# Fitting a nanobody to a clostridial thiosulfate sulfurtransferase

A protein surface built from helices and loops poses a problem of shape and solvation: a binder must displace water without leaving cavities or stranding polar groups. Here that surface belongs to a thiosulfate sulfurtransferase from Clostridia, and the binder is a nanobody. All structures and binding changes below are computed predictions, not experimental observations.

Target sequence: MVADVNDVRAAIGKEDAAIVDSRMPERFKGLVEPIDFKKGHIPSAVNFSWKENLKENGELKDIEEIKERFSPLKGKKDIIIYCGSGIDATFNFFTLDELGIKARVYIGSFSDWITYEDNEVIVEVC

Starting nanobody: QVQLQESGGGLVQPGGSLRLSCAASGDFLLISKMGWYRQAPGHQRELVAVKTFLGLTTYTESVKGRFTISRDNARKMVYLQMNSLKPEDTAVYYCNAKVYGISPGSMDEYYYWGQGTQVTVSS

A model of the two together, with the target as the first chain:
Amino acid sequence: MVADVNDVRAAIGKEDAAIVDSRMPERFKGLVEPIDFKKGHIPSAVNFSWKENLKENGELKDIEEIKERFSPLKGKKDIIIYCGSGIDATFNFFTLDELGIKARVYIGSFSDWITYEDNEVIVEVC
Amino acid sequence: QVQLQESGGGLVQPGGSLRLSCAASGDFLLISKMGWYRQAPGHQRELVAVKTFLGLTTYTESVKGRFTISRDNARKMVYLQMNSLKPEDTAVYYCNAKVYGISPGSMDEYYYWGQGTQVTVSS
């Protein structure tokens, strides 16, 4: 259920792997960073914010809509989920597990990733 | 620590109805499953009904069509509507929750149980 920083490094650039950023799009893009000392996201990461599974009133969207949203992750041999705090990654993990999609959680997440000198971060070009 | 508090048990006549409630409180990230088990005297505890976070339900065969589980994720509540009660439904009903906790370097599964609420169906 758990991945470390080396597992994440090994997954970068692999077509049959996915690195899933569970944070809000603004943090993923590097537009807003209220917590960490670097902004952006892990190379090769795709953004699947847990809050986008919610309707505006805070209720869960229909399960079929949620399945469709996560359909690009089906068939991946290695799925590693991360966030900033660990909570959003946990929600995505439980969602994928219930959908029958195996994944692991990088618990140290972005905050740990940025403590390594050789680890790059990606920022969206404005 | 998660705490589960059941309510709604009691004595009813055959054919009657009861609604059980269970409230979860405490420190947790997500309750992945909430549900009900029951134990009659001299028997092992058995699954009655469970509902997952995404809304998938499972019922033991003997209660299908008579019992309905519902869940309010925002309020951390699970309910069991029991209709057409039979003497064989007499048992202590336990609320159960499966939760995940995160600690440095790990993610662990935890199972919590309520104290139980008695349901008695007798003429």
């Amino acid at each position: 259920m758990v991945a470390d920083v080396n597992d994440v490094r090994a997954a970068i650039g692999k077509e049959d792997a996915a690195i899933v950023d569970s944070r809000m799009p603004e943090r993923f893009k590097g537009l807003v960073e209220p917590i960490d000392f670097k902004k952006g996201h892990i190379p090769s990461a795709v953004n699947f914010s847990w809050k986008e599974n919610l309707k505006e009133n805070g209720e869960l969207k229909d399960i079929e809509e949620i399945k469709e949203r996560f359909s690009p992750l089906k068939g991946k041999k290695d799925i590693i989920i991360y966030c900033g705090s660990g909570i959003d990654a946990t929600f995505n993990f439980f969602t994928l597990d219930e959908l029958g999609i195996k994944a692991r959680v990088y618990i140290g997440s972005f905050s740990d990733w940025i403590t390594y000198e050789d680890n790059e971060v990606i920022v969206e070009v404005c | 620590q998660v705490q589960l508090q059941e309510s709604g048990g009691g004595l009813v006549q055959p054919g009657g109805s009861l609604r059980l409630s269970c409230a979860a409180s405490g420190d947790f990230l997500l309750i992945s499953k909430m549900g009900w088990y029951r134990q009659a005297p001299g028997h092992q505890r058995e699954l009655v009904a469970v509902k997952t976070f995404l809304g998938l339900t499972t019922y033991t065969e003997s209660v299908k069509g008579r019992f309905t589980i519902s869940r309010d994720n925002a309020r951390k509540m699970v309910y069991l509507q029991m209709n057409s009660l039979k003497p064989e439904d007499t048992a202590v009903y336990y609320c159960n929750a499966k939760v995940y906790g995160i600690s440095p370097g790990s993610m662990d599964e935890y199972y919590y149980w309520g104290q139980g609420t008695q349901v008695t169906v007798s003429s």

Numbering runs sequentially along each chain, without an antibody scheme. Each variant is made from the incumbent, the best design so far, by mutating the binding loops CDR1, CDR2 or CDR3.

## Leu29Thr, Phe53Tyr, Leu56Gln and Pro104Ser

The predicted consequence of these mutations is strengthened binding. The starting nanobody cannot be placed reliably on the target, but this variant can. In CDR1, Thr29 meets target Ile87 and Thr90. In CDR2, Tyr53 rests against target Leu60 and Phe91, while Gln56 touches target Ile63 and hydrogen-bonds to Glu98, which a leucine side chain cannot do. Ser104 in CDR3 makes no lasting contact. All four carry forward, with their individual contributions unresolved.

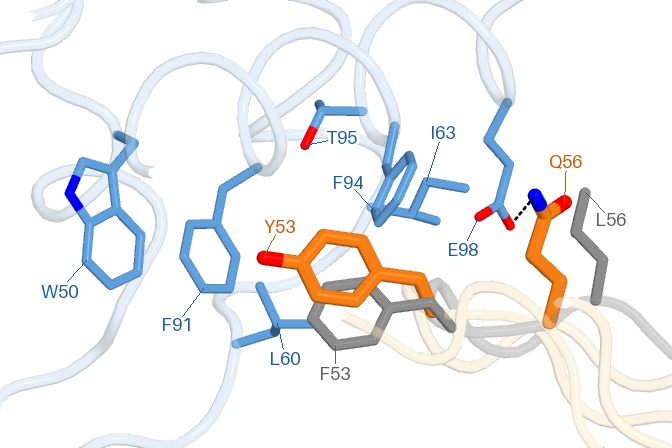
Phe53Tyr and Leu56Gln near target Leu60, Ile63, Phe91 and Glu98, with old side chains gray, new ones orange and target residues blue. These views use one predicted model apiece and draw its polar contacts as dashes; the description keeps to bonds found in a majority of the models.

## Tyr53Ile

Here is what Tyr53Ile does: it sharply lowers predicted affinity. The incumbent's ring lies against target Leu60 and Phe91, whereas the variant has no dependable placement. Isoleucine is nonpolar but short and branched, so hydrophobicity alone seems insufficient here. Tyr53 stays.

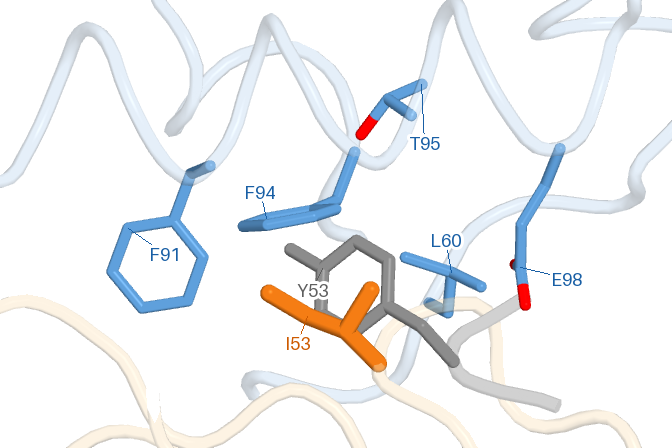
Tyr53Ile beside target Leu60, Phe91 and Phe94.

## Leu30Phe and Gly105Asn

Predicted binding after these mutations remains comparable. Phe30 in CDR1 covers target Phe91 and Phe94 as leucine does, and Asn105 in CDR3, like glycine, only grazes target Val2 and Ile107. Binder Tyr100 loses contact with target Phe93. The larger side chains find no new partners, and the incumbent stands.

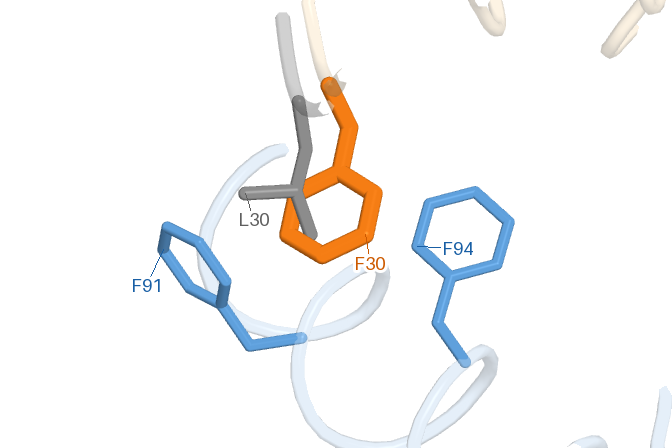
Leu30Phe beside target Phe91 and Phe94.

## Tyr100Leu and Ser106Gly

With these CDR3 mutations, modelled binding weakens. Tyr100 lies against target Met1, Phe93 and Phe94, while Ser106 brushes target Val2 and Ile107; the variant's position is uncertain. Losing the aromatic ring may cost packing, or glycine may loosen the loop. Neither mutation is kept.

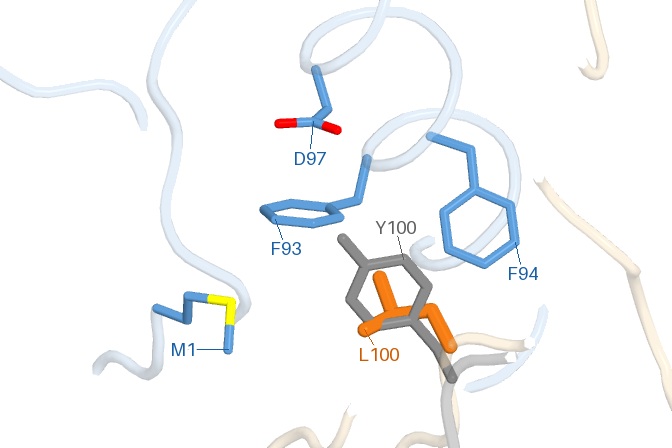
Tyr100Leu near target Met1, Phe93 and Phe94.

## Leu30Ile, Leu54Tyr and Gly105Met

Versus the incumbent, this variant is predicted to be the weaker binder, and it is dropped. Leu54 in CDR2 nestles among target Leu60, Ile63, Thr95, Glu98 and Leu99, where tyrosine may be too bulky. However, Ile30 also changes the shape offered to target Phe91 and Phe94, and Met105 adds bulk at the rim. Without a reliable complex, the cause stays open.

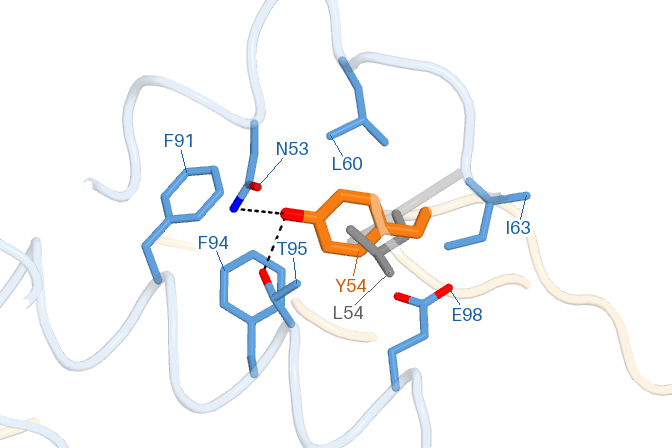
Leu54Tyr among target Leu60, Ile63, Thr95 and Glu98.

## Thr29Asp, Tyr53Phe, Gln56Arg and Tyr100Phe

If these mutations are introduced, the predicted verdict is impaired binding. No convincing arrangement emerges, so the old contacts are the only guide. Aspartate would bring charge beside nonpolar target Ile87, arginine replaces the amide bonded to target Glu98, and both binder tyrosines lose their hydroxyls. Any of these could matter, and none is retained.

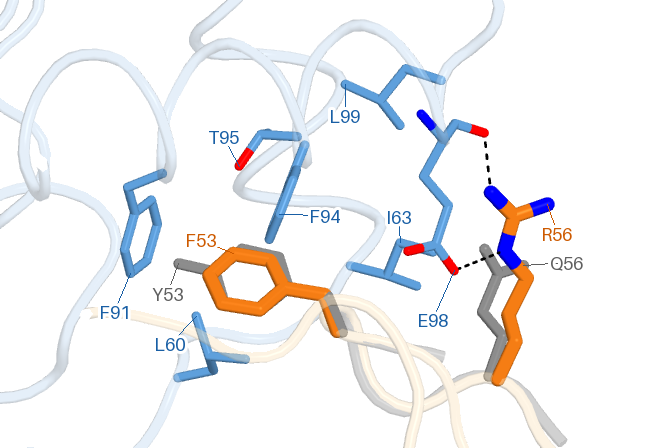
Tyr53Phe and Gln56Arg near target Leu60, Ile63, Phe91 and Glu98.

## Leu54Met, Tyr100Ala and Glu109Tyr

The computed consequence of this trio is weakened binding. Flexible methionine may fit less well between target Leu60 and Leu99, and alanine removes the ring that meets target Met1, Phe93 and Phe94. Glu109 in CDR3 only skims target Met1 beforehand. The new contacts cannot be assigned with confidence, and the incumbent remains.

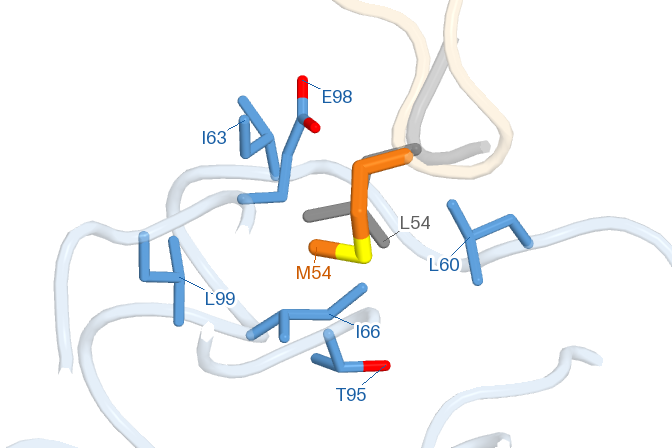
Leu54Met among target Leu60, Ile63, Ile66 and Leu99.

## Ser32Thr, Met34Val and Gly105Arg

Here is what these mutations do: they raise predicted affinity. Ser32 in CDR1 has no stable partner, but threonine, larger by a methyl group, reaches target Phe94. Binder position 34 stays out of contact, and Arg105 still only grazes target Val2 and Ile107.

Elsewhere, binder Tyr53 gains a backbone hydrogen bond to target Glu98, and binder Met107 reaches target Thr90. In exchange, binder Gln56 loses its bond to Glu98, and binder Tyr100 leaves target Phe93. This suggests a resettling of the interface that cannot be credited to one mutation. All three carry forward.

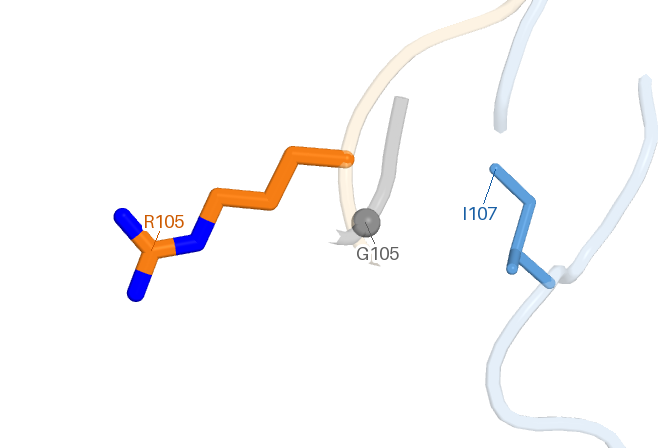
Gly105Arg beside target Ile107.

## Thr32Tyr, Ser106Trp and Met107Val

Predicted binding after these mutations deteriorates greatly. Met107 in CDR3 spans target Met1, Thr90, Phe93, Phe94 and Val105, a reach that valine probably cannot match. Large rings also replace small side chains at binder position 32, beside target Phe94, and at the peripheral position 106, which may cause crowding. The variant finds no clear placement and is discarded.

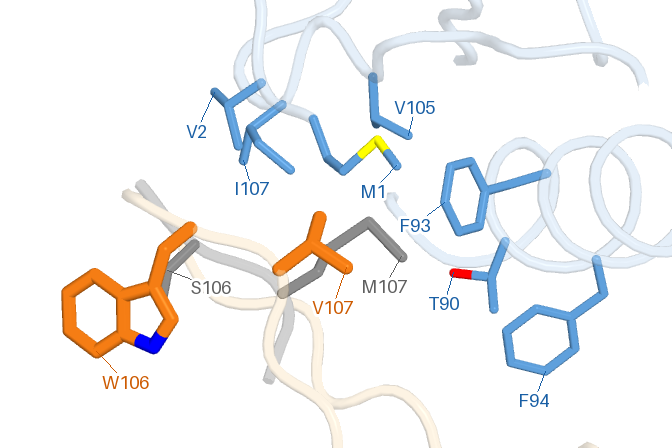
Met107Val and Ser106Trp near target Met1, Val2, Phe93 and Val105.

## Tyr111Asp

With Tyr111Asp, predicted binding improves. Neither residue at this CDR3 position makes sustained contact with the target, so contacts do not explain the gain. An effect on loop shape or overall charge is conceivable. Asp111 joins the incumbent.

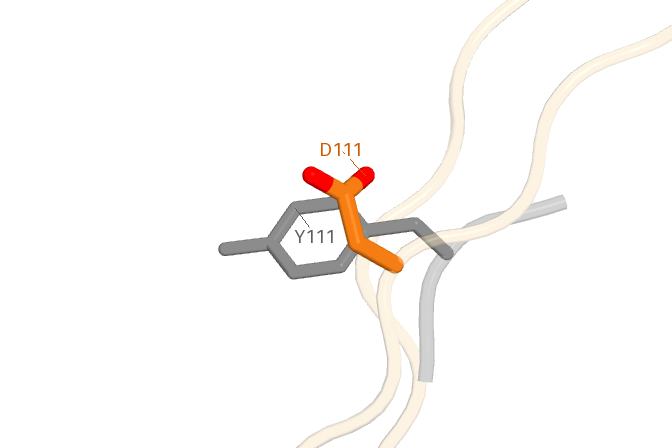
Tyr111Asp, with no target residue close enough to be drawn.

## Thr52Tyr, Tyr53Leu and Leu54Thr

Versus the incumbent, this variant is expected to be a far weaker binder. All three original CDR2 residues hydrogen-bond to target Glu98, with Tyr53 and Leu54 using backbone bonds, and Tyr53 now leans on target Phe94. Side chains help position a backbone, so replacing them may disturb these bonds as well as the packing. No trustworthy complex results, and the incumbent stays.

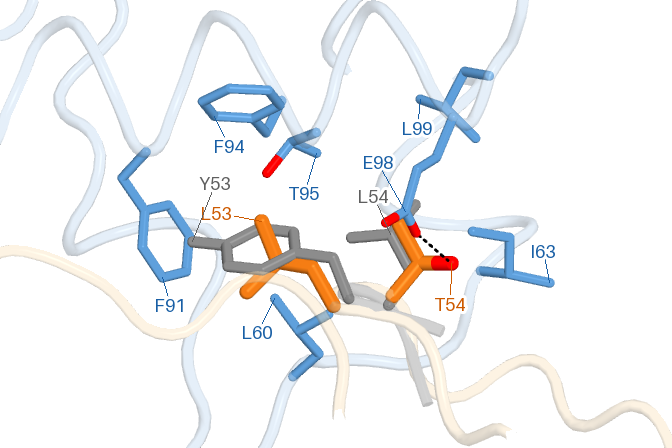
Leu54Thr and Tyr53Leu near target Leu60, Phe94, Thr95 and Glu98.

## Tyr53Val, Leu54Tyr, Gln56Tyr and Ser104Met

If these mutations are made, the predicted verdict is severely impaired binding. Valine removes the ring beside target Phe94, while tyrosines enlarge both binder residues that touch target Ile63. Ser104 has only a glancing contact with target Ile107 to lose. A poor CDR2 fit is plausible, although the variant's placement is too uncertain to confirm it. Nothing carries forward.

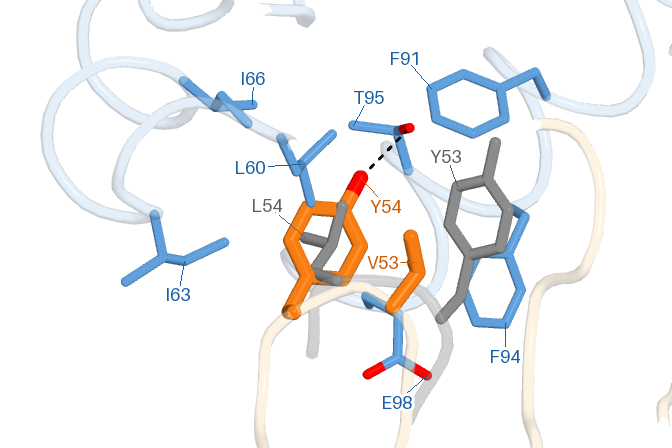
Leu54Tyr and Tyr53Val near target Leu60, Ile63, Phe94 and Glu98.

## Thr29Phe and Thr52Glu

The predicted consequence of this pair is greatly weakened binding. Binder Thr52 touches and hydrogen-bonds to target Glu98, so glutamate would replace a donor with a repelling negative charge. That is a likely cause, but Phe29 also adds bulk where threonine just brushes target Ile87. The variant lacks a well-defined orientation and is set aside.

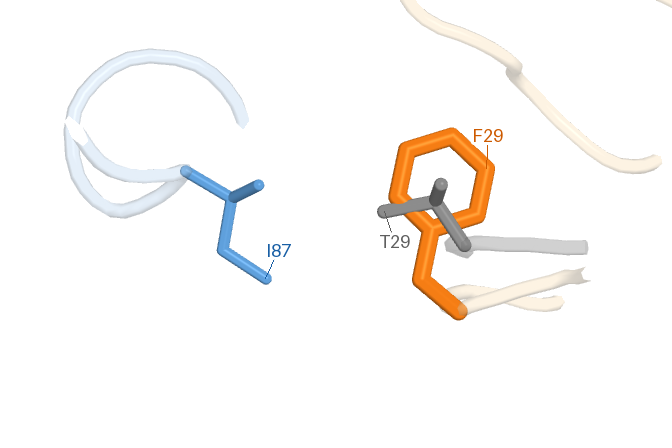
Thr29Phe beside target Ile87, with the variant laid onto the incumbent's pose.

## Ile102Phe and Tyr110Asp

Here is what these CDR3 mutations do: they raise computed affinity. Ile102 touches target Thr90, whereas the longer Phe102 lies against target Ile107, a suitable nonpolar partner for a ring. Binder Tyr100 picks up target Thr90, and binder Tyr53 adds target Thr95. Position 110 has no persistent contact before or after, but Tyr111Asp shows that such positions can matter. Both mutations are kept.

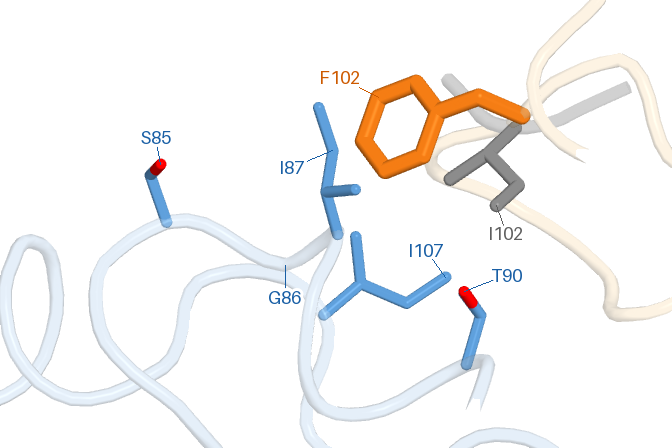
Ile102Phe near target Gly86, Ile87, Thr90 and Ile107.

## Thr29Leu, Thr32Phe, Phe102His and Met107Leu

Modelled binding after these mutations deteriorates sharply. Leu107 retains only target Val105 from methionine's broad footprint, and His102 leaves target Ile107 to graze Ile87. Leu29 shifts from target Ile87 to Phe91, while Phe32 keeps target Phe94. Binder Tyr53, Tyr100 and Glu109 lose target Thr95, Thr90 and Phe94, respectively. Thinner packing probably explains the decline, and the incumbent holds.

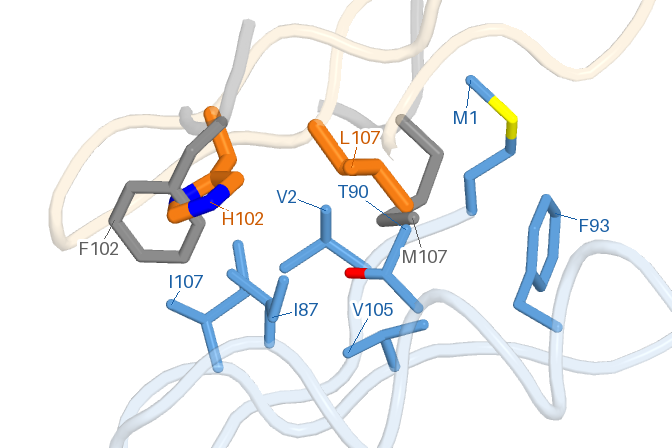
Met107Leu and Phe102His near target Met1, Ile87, Val105 and Ile107.

## The resulting design

The best design combines Leu29Thr, Ser32Thr, Met34Val, Phe53Tyr, Leu56Gln, Ile102Phe, Pro104Ser, Gly105Arg, Tyr110Asp and Tyr111Asp. It is predicted to bind far better than the start, with moderate confidence in its interface.

Final sequence: QVQLQESGGGLVQPGGSLRLSCAASGDFTLITKVGWYRQAPGHQRELVAVKTYLGQTTYTESVKGRFTISRDNARKMVYLQMNSLKPEDTAVYYCNAKVYGFSSRSMDEDDYWGQGTQVTVSS

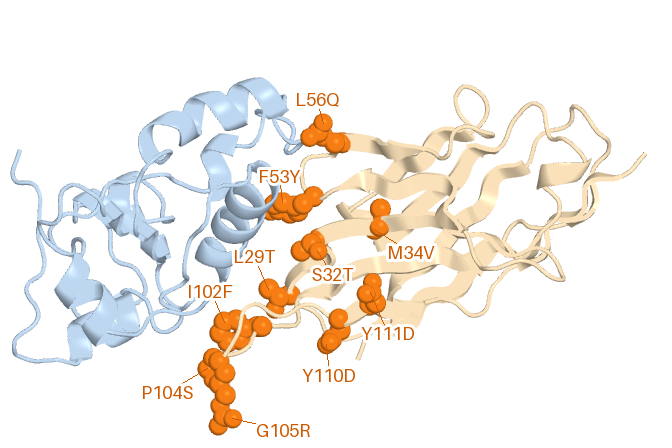
The final complex, with the target pale blue, the binder pale orange and side chains that differ from the start as orange spheres.

## What this target wants

The predictions favor closely fitted nonpolar packing around one polar anchor, target Glu98. In CDR2, that means a small hydrogen-bond donor at Thr52, a ring at Tyr53 and a medium aliphatic side chain at Leu54, with the latter two making backbone bonds to the anchor. Binder Gln56 borders target Ile63.

In CDR1, they favor compact threonines at 29 and 32, with a hydrophobic residue at 30 over target Phe91 and Phe94. In CDR3, they favor aromatic Tyr100 and Phe102, long and flexible Met107, and aspartate at 111, outside the contact surface.

The substitution most clearly disfavored is isoleucine at binder position 53. With less certainty, because the mutations come in groups, the predictions also advise against negative charge or bulk at 52, large rings at 29, 32 or 54, and shorter side chains at 100 or 107.